# Mutations in a nanobody designed against the ascorbate-specific PTS system EIIA component

The target is the ascorbate-specific PTS system EIIA component from the Terrabacteria group.

Target sequence: MLTRETIALRVPAADWEEAVRAAGQLLVAAGAAEPRYIEGMLRMVRELGPYIVIMPGVAIPHARPEEGALREGFSLVTLAQPVAFGNPDNDPVHVVIAFCAPDAGTHLETLRHLAEFLGQPEVVARLLAAETPDDVLAMLNG

Starting nanobody, numbered sequentially: QVQLVETGGGLVQPGGSLRLSCTASGFTYPVFGPTWYRQAPGKQRELVAVIYVILGIINYTDSVRGRFTISRDNTKNMVYLQMNSLKPEDTAVYYCNVDDPDSWGQGTQVTVSS

Backbone model:
């Protein structure tokens, strides 16, 4: 679940690696993942490519559960400037939503809510207009 | 060592069709995957198609959009790539992956030639 502590707005990042680290650090700070989970997320992008840019402007970095996922968690970062991840169809990225879960089967309800949220019209523009983490939480919950 | 086994490749004429299959050992992370990649001789492996199963999103690289269809059968741990209107530039070894950079099969060769 997203909380005020796992949301950061207008985060500066020079490249995709910095953007992923920012989102991953929120998971670590919340106790959802160990620091090595961040390195796992970077490896996934390097080795499998930027397939994690799932729609125009949105990346969902993740690693395998055994790479330090402690409990189900999400973080959401909006970027101060858009960042290229190397996905020609969906770049540049404005929003990074990092995700972790300790196993594959225990997070289906949370992922369903994320999918419904991302399916809303103009979701990226609305996220970029948010001024506080509470604005984002209100969009997700209401 | 084999968690992923690709089949269904072959030699076809331009305009032909092939259906690739991938047997994936079971219990991969359902958020991201299954994915098809291809690698032509002397070129880098490239993404072809991906299913984001829980999110309900399917993406294709531009060069195959409208011609290829990725799908899966969850009950049989099967991943498919239906390839229609094949072109010579589709010639490559095709690999599936299920969100695991440490697990690759041997791939299946697709050759499109008149």
């Amino acid at each position: 679940m997203l909380t005020r502590e796992t949301i950061a707005l207008r985060v500066p990042a020079a490249d995709w690696e910095e953007a992923v680290r920012a989102a991953g650090q929120l998971l670590v700070a919340a106790g959802a993942a160990e620091p090595r989970y961040i390195e796992g997320m970077l490896r996934m992008v390097r080795e499998l490519g930027p397939y994690i840019v799932i729609m125009p402007g949105v990346a969902i970095p993740h690693a395998r559960p055994e790479e330090g996922a402690l409990r189900e968690g999400f973080s959401l970062v909006t970027l101060a400037q858009p960042v290229a991840f190397g996905n020609p169809d969906n770049d540049p990225v404005h929003v990074v939503i990092a995700f972790c879960a300790p196993d594959a089967g225990t997070h289906l309800e949370t992922l369903r809510h994320l999918a419904e949220f991302l399916g809303q019209p103009e979701v990226v523009a609305r996220l970029l207009a948010a001024e506080t983490p509470d604005d984002v939480l209100a969009m997700l919950n209401g | 060592q084999v968690q992923l086994v690709e089949t269904g490749g072959g030699l076809v004429q331009p305009g032909g069709s092939l259906r690739l299959s991938c047997t994936a050992s079971g219990f991969t992370y359902p958020v991201f995957g299954p994915t098809w990649y291809r690698q032509a001789p002397g070129k880098q492996r490239e993404l072809v198609a991906v299913i984001y199963v829980i999110l309900g999103i399917i993406n294709y690289t531009d060069s195959v959009r409208g011609r290829f269809t990725i799908s899966r059968d969850n009950t049989k741990n099967m991943v498919y790539l239906q390839m229609n209107s094949l072109k010579p530039e589709d010639t490559a070894v095709y690999y599936c992956n299920v969100d695991d950079p440490d697990s690759w099969g041997q791939g299946t060769q697709v050759t499109v030639s008149s």

All structures and binding effects described here are computed predictions, not measurements.

## Ile54 to Val, Leu55 to Phe, Asp102 to Arg

In the binder's CDR2, Ile54 touches target Leu108 and Leu111, and Leu55 touches Ala115; in CDR3, Asp102 pairs with target Arg43. The candidate scores level with the parent sequence, which is kept. Phe55 reaches more hydrophobic surface, Val54 loses Leu108, and Arg102 pairs with target Glu66 but nears Arg64. Gains and losses may cancel.

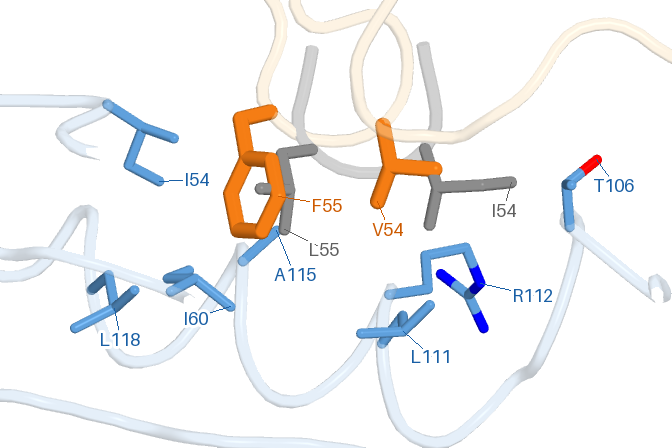
Leu55 to Phe and Ile54 to Val near target Ile54, Ile60, Leu111 and Ala115, with old side chains gray, new ones orange and target residues blue. Here and below, any dashes link polar atoms that lie close in one sampled model; the description keeps to bonds found in a majority of the models.

## Leu55 to Ser

Binder Leu55 rests on target Ala115. With serine, computed binding goes down. Ser55 hydrogen-bonds to the backbone of target Ile54, while binder Ile54 loses Leu108. The new polar contacts probably cannot replace hydrophobic packing.

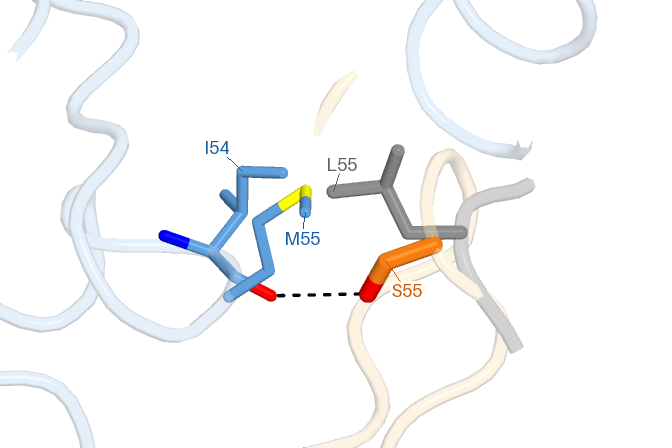
Leu55 to Ser near target Ile54 and Met55, with the old binder overlaid on the new pose.

## Ile54 to Leu

Binder Ile54 lies against target Leu108 and Leu111. The predicted effect is neutral, and isoleucine stays. Leucine keeps both contacts, suggesting that this helical patch accepts either shape.

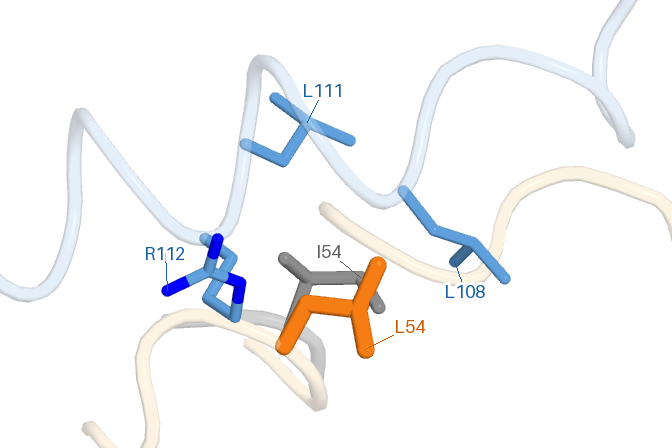
Ile54 to Leu beside target Leu108, Leu111 and Arg112.

## Val31 to Asp, Gly33 to Ser, Ile54 to Leu

In CDR1, Val31 touches target Phe99 and Leu111, while Gly33 has no steady partner; binder Ile54 meets the two target leucines. This candidate scores below the parent sequence. Asp31 loses both contacts, Ser33 meets target Tyr51, and Leu54 keeps only Leu111. A charge facing hydrophobic surface is a plausible cause, though it is not tested alone.

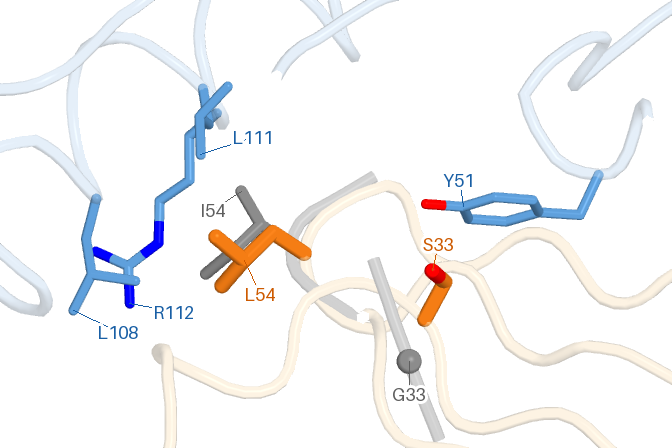
Ile54 to Leu and Gly33 to Ser with target Tyr51, Leu108 and Leu111.

## Thr28 to Pro, Tyr29 to Phe, Asp99 to Gly

In CDR1, Thr28 grazes target Ala104 and Tyr29 has no steady contact; in CDR3, Asp99 hydrogen-bonds to target Tyr51 and His62. Computed binding goes down sharply. The complex cannot be modelled reliably, so lost polar contacts and altered loop shape are only possible explanations.

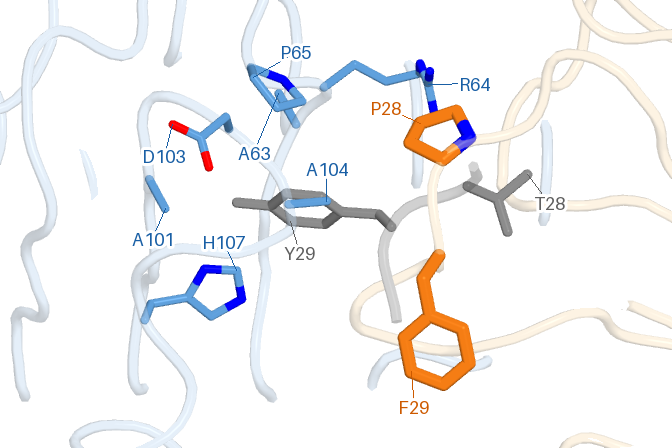
Tyr29 to Phe and Thr28 to Pro, overlaid on the earlier pose near target Arg64, Pro65 and Ala104.

## Asp99 to Gln

Binder Asp99 bonds to target Tyr51 and His62. The candidate scores about the same and is not retained. Gln99 gives up those bonds but packs against Tyr51 and makes a backbone hydrogen bond with target Arg64, which also pairs with binder Asp100. These contacts may compensate.

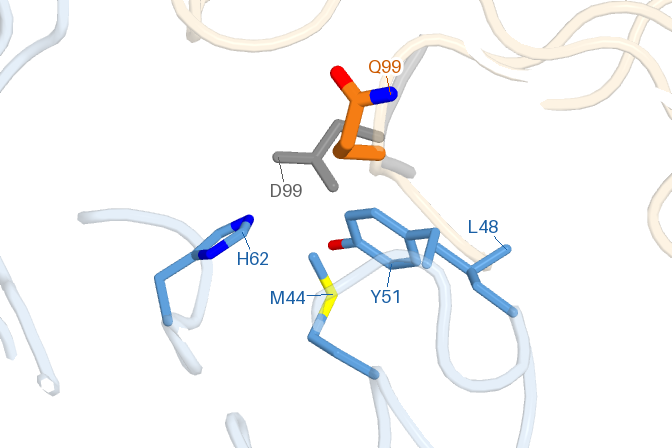
Asp99 to Gln among target Met44, Leu48, Tyr51 and His62.

## Asp102 to Val

Binder Asp102 forms a salt bridge with target Arg43. The predicted effect is negative. Val102 finds no steady partner, whereas the earlier arginine found Glu66, so a charge pair here seems useful.

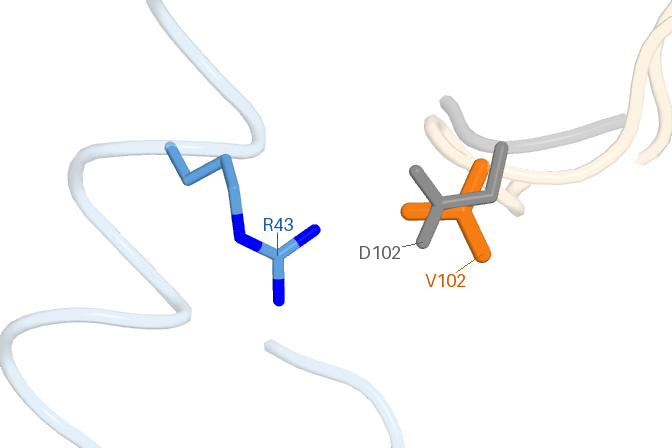
Asp102 to Val beside target Arg43.

## Tyr29 to Trp, Phe32 to Leu, Asn97 to Asp

Binder Tyr29 lacks a steady partner, Phe32 in CDR1 sits against target Tyr51, Ile54, Ile60 and His62, and Asn97 in CDR3 brushes Leu48. The candidate scores far below the parent sequence. Its placement is uncertain, and no single mutation can be blamed.

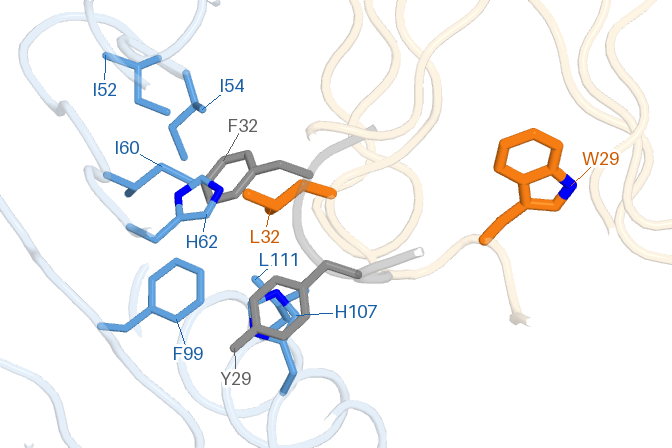
Phe32 to Leu and Tyr29 to Trp near target Ile54, Ile60, His62 and Phe99.

## Thr28 to Ile

Binder Thr28 only skims target Ala104. Computed binding is essentially unchanged, and threonine stays. Ile28 is equally peripheral, which likely explains the indifference.

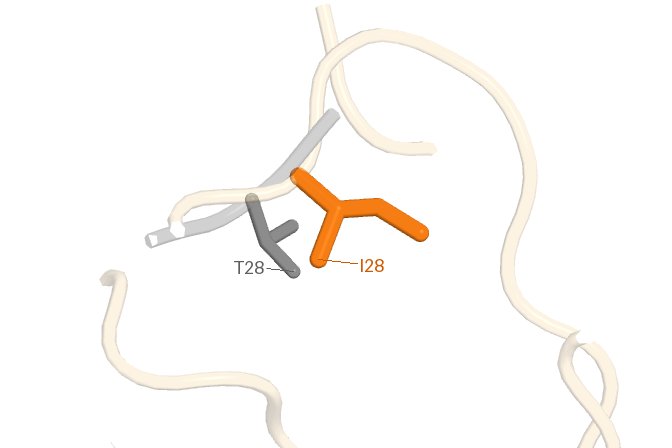
Thr28 to Ile, with no target residue close enough to draw.

## Tyr29 to Arg, Pro30 to Lys, Asn59 to Glu

Binder Tyr29 has no steady contact, Pro30 grazes target Ala104, and Asn59 in CDR2 bonds to the backbone of target Ile54. The predicted effect is strongly negative. Lys30 reaches target Leu108, but Arg29 lies against target Arg64 and Glu59 nears Asp89. Like-charge repulsion and the lost backbone bond may both contribute.

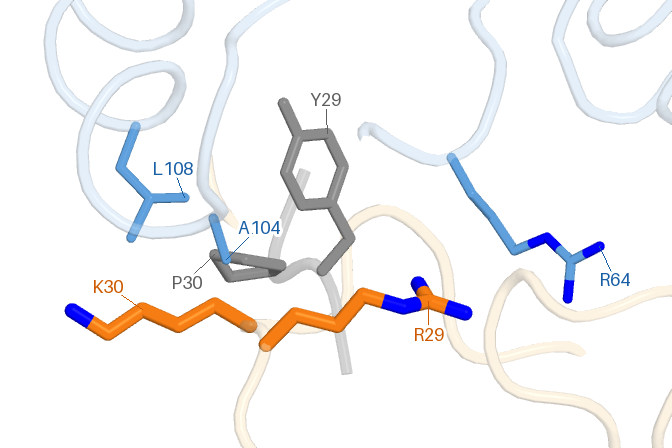
Tyr29 to Arg and Pro30 to Lys near target Arg64, Ala104 and Leu108, with the old binder overlaid on the new pose.

## Pro101 to Lys

Pro101 in CDR3 nestles against target Met44, Glu47 and Leu48. Computed binding goes down steeply. No dependable pose emerges, but proline probably supplies a compact fit and loop rigidity that lysine lacks.

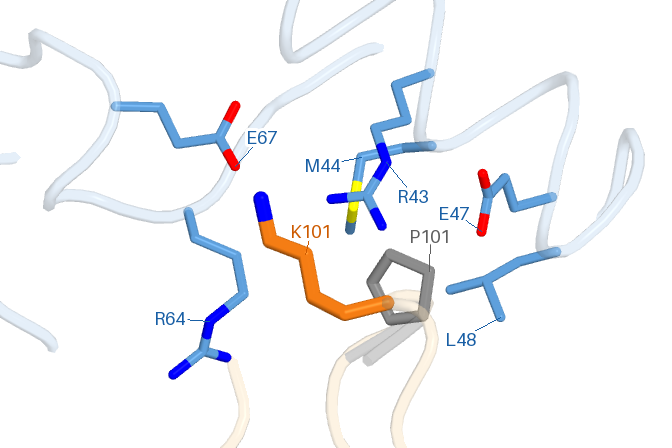
Pro101 to Lys, overlaid on the earlier pose near target Met44, Glu47 and Leu48.

## Thr28 to Arg

Binder Thr28 makes glancing contact with target Ala104. The candidate scores on a par with the parent sequence, which stands. Arg28 gains a salt bridge to target Asp103, perhaps too exposed to add much.

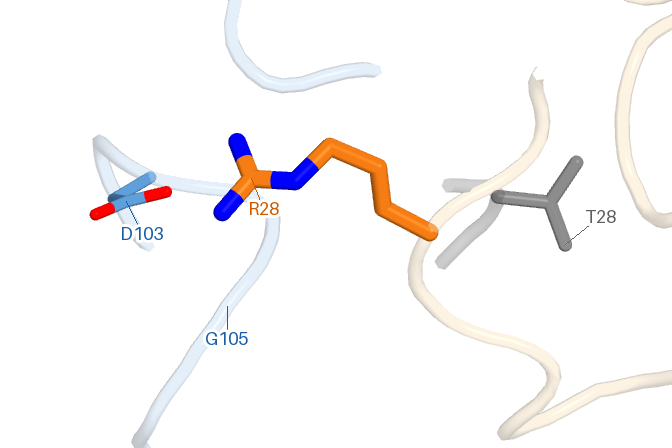
Thr28 to Arg beside target Asp103 and Gly105.

## Phe32 to Leu, Tyr52 to Asn, Pro101 to Gly

Binder Phe32 and Tyr52 (CDR2) both touch target Tyr51 and Ile54, with Tyr52 also bonding to the Tyr51 backbone; Pro101 meets the Met44 helix. The predicted effect is strongly negative. No trustworthy pose results, possibly because three packing residues shrink together.

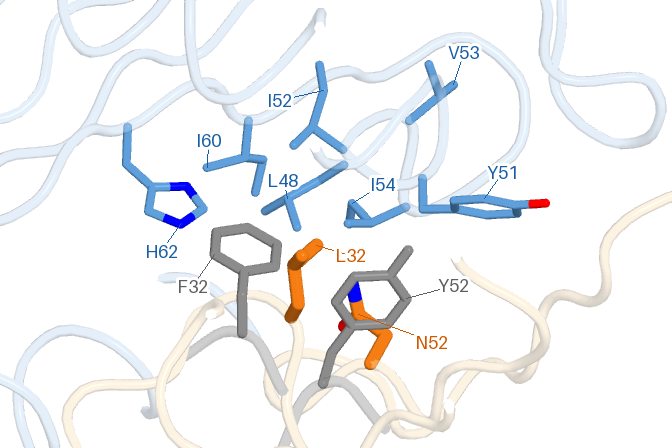
Phe32 to Leu and Tyr52 to Asn near target Tyr51, Ile54, Ile60 and His62.

## Thr28 to Leu, Ile54 to Leu, Asp102 to Leu

Binder Thr28 brushes target Ala104, Ile54 touches Leu108 and Leu111, and Asp102 pairs with Arg43. This candidate scores far below the parent sequence, with no reliable pose. Since Leu54 alone is neutral and position 28 seems tolerant, losing Asp102 is the likeliest contributor, though it may not explain the whole drop.

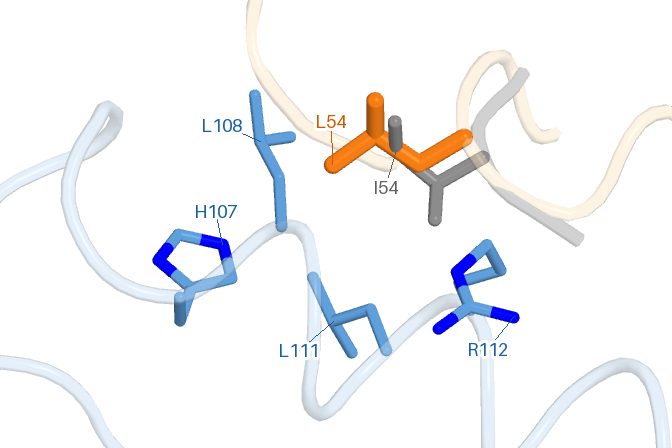
Ile54 to Leu, overlaid on the earlier pose near target Leu108 and Leu111.

## Phe32 to Leu, Pro34 to Met, Asp99 to Glu

Binder Phe32 contacts target Tyr51, Ile54, Ile60 and His62, Pro34 in CDR1 has no steady partner, and Asp99 bonds to Tyr51 and His62. Computed binding goes up, and this candidate becomes the parent sequence.

Glu99 keeps both hydrogen bonds and adds packing against target Met44 and Tyr51. Leu32 retains Ile60 and His62, while Met34 has no steady contact. Binder Val31 loses Leu111, but Tyr29 and Asp100 engage target Arg64, and Pro30 meets Pro65. Glutamate's longer reach may help, although no mutation is isolated. Leu32 also occurs in two much lower-scoring candidates, so its context apparently matters.

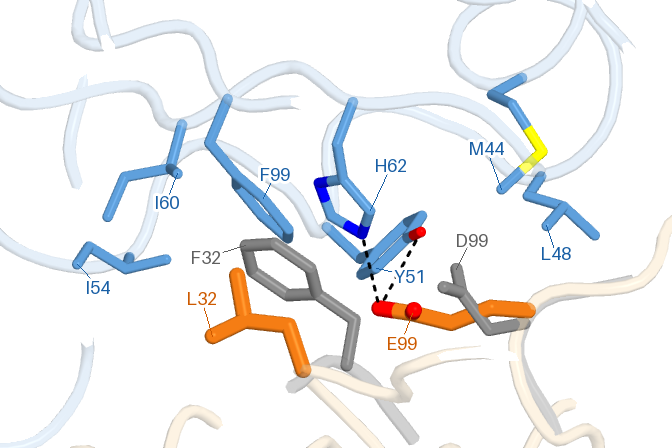
Asp99 to Glu and Phe32 to Leu among target Met44, Tyr51, Ile60 and His62.

## Tyr29 to Pro, Pro101 to Ala, Asp102 to Leu

Binder Tyr29 now rests on target Arg64 and Pro65, Pro101 on Met44, Glu47 and Leu48, and Asp102 pairs with Arg43. The candidate scores far below the new parent sequence. Pro29 merely grazes target Ala104, Ala101 loses Met44, and Leu102 has no steady partner. These losses probably accumulate.

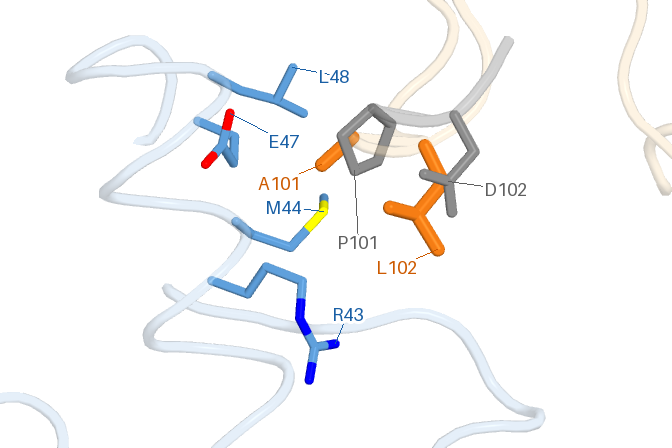
Pro101 to Ala and Asp102 to Leu beside target Arg43, Met44, Glu47 and Leu48.

## Pro30 to Thr

Binder Pro30 touches target Pro65, Asp103, Ala104 and His107. The predicted effect is positive, and the mutation is carried forward. Thr30 trades that packing for a hydrogen bond to the backbone of target Gly105. Unlike proline, threonine can donate such a bond, which may explain the gain.

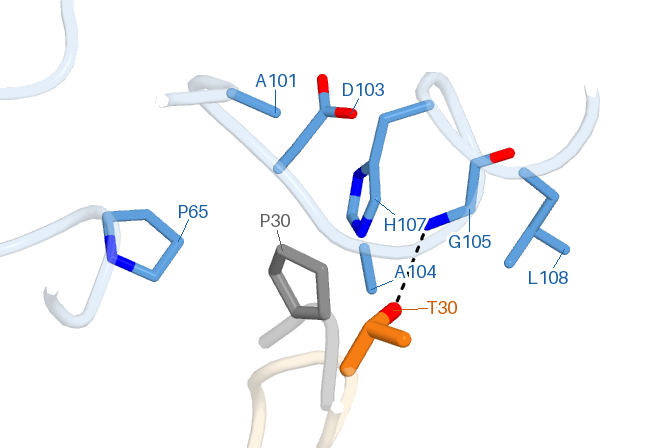
Pro30 to Thr near target Pro65, Ala104, Gly105 and His107.

## Asp100 to Glu

Asp100 in CDR3 forms a salt bridge with target Arg64. Computed binding goes down sharply, and aspartate stays. No credible pose is available to explain this; since the charge is preserved, side-chain length may matter.

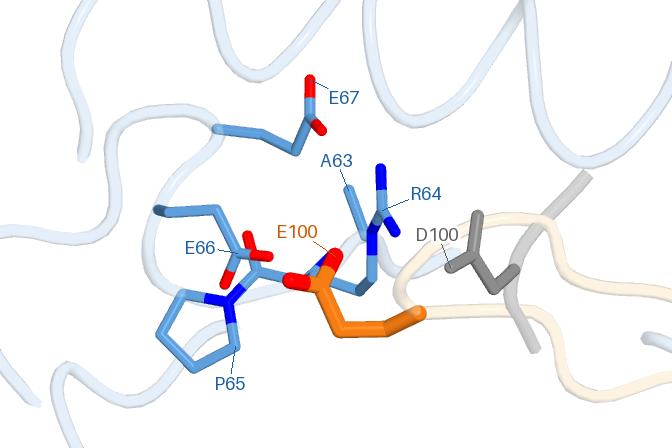
Asp100 to Glu, overlaid on the earlier pose near target Arg64, Pro65 and Glu66.

## Final design and target preferences

The best design combines Pro30 to Thr, Phe32 to Leu, Pro34 to Met and Asp99 to Glu. It scores far above the start, with a confidently predicted interface.

Final sequence: QVQLVETGGGLVQPGGSLRLSCTASGFTYTVLGMTWYRQAPGKQRELVAVIYVILGIINYTDSVRGRFTISRDNTKNMVYLQMNSLKPEDTAVYYCNVEDPDSWGQGTQVTVSS

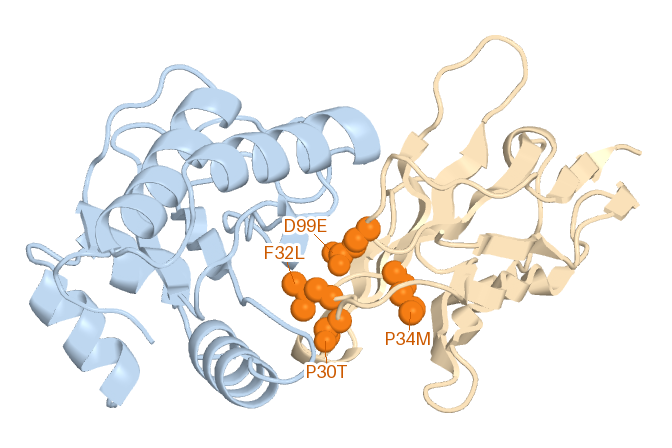
The final complex, with the target pale blue, the binder pale orange and mutated side chains as orange spheres.

The predictions favor a binder whose CDR3 combines acidic side chains with a compact proline. Glu99 bonds to target Tyr51 and His62, the shorter Asp100 pairs with Arg64, Pro101 fits against the Met44 helix, and Asp102 pairs with Arg43.

In CDR2, they favor hydrophobic residues at 54 and 55, facing target Leu108, Leu111 and Ala115. Binder Tyr52 and Asn59 bond to the backbone of the target's Tyr51 loop, though neither is tested alone. In CDR1, threonine is preferred to proline at 30, Tyr29 covers target Arg64 and Pro65, and Leu32 meets His62 and Phe99, while position 28 tolerates isoleucine or arginine. Framework Tyr37, Leu47 and Trp104 contact target Leu48 or Tyr51, and framework Arg65 pairs with Asp89, but these remain untested.

The predictions disfavor serine at binder position 55, glutamate at 100, replacing Pro101, and hydrophobic residues at 102. Less certainly, they argue against charge beside hydrophobic patches and like charges near target Arg64 or Asp89.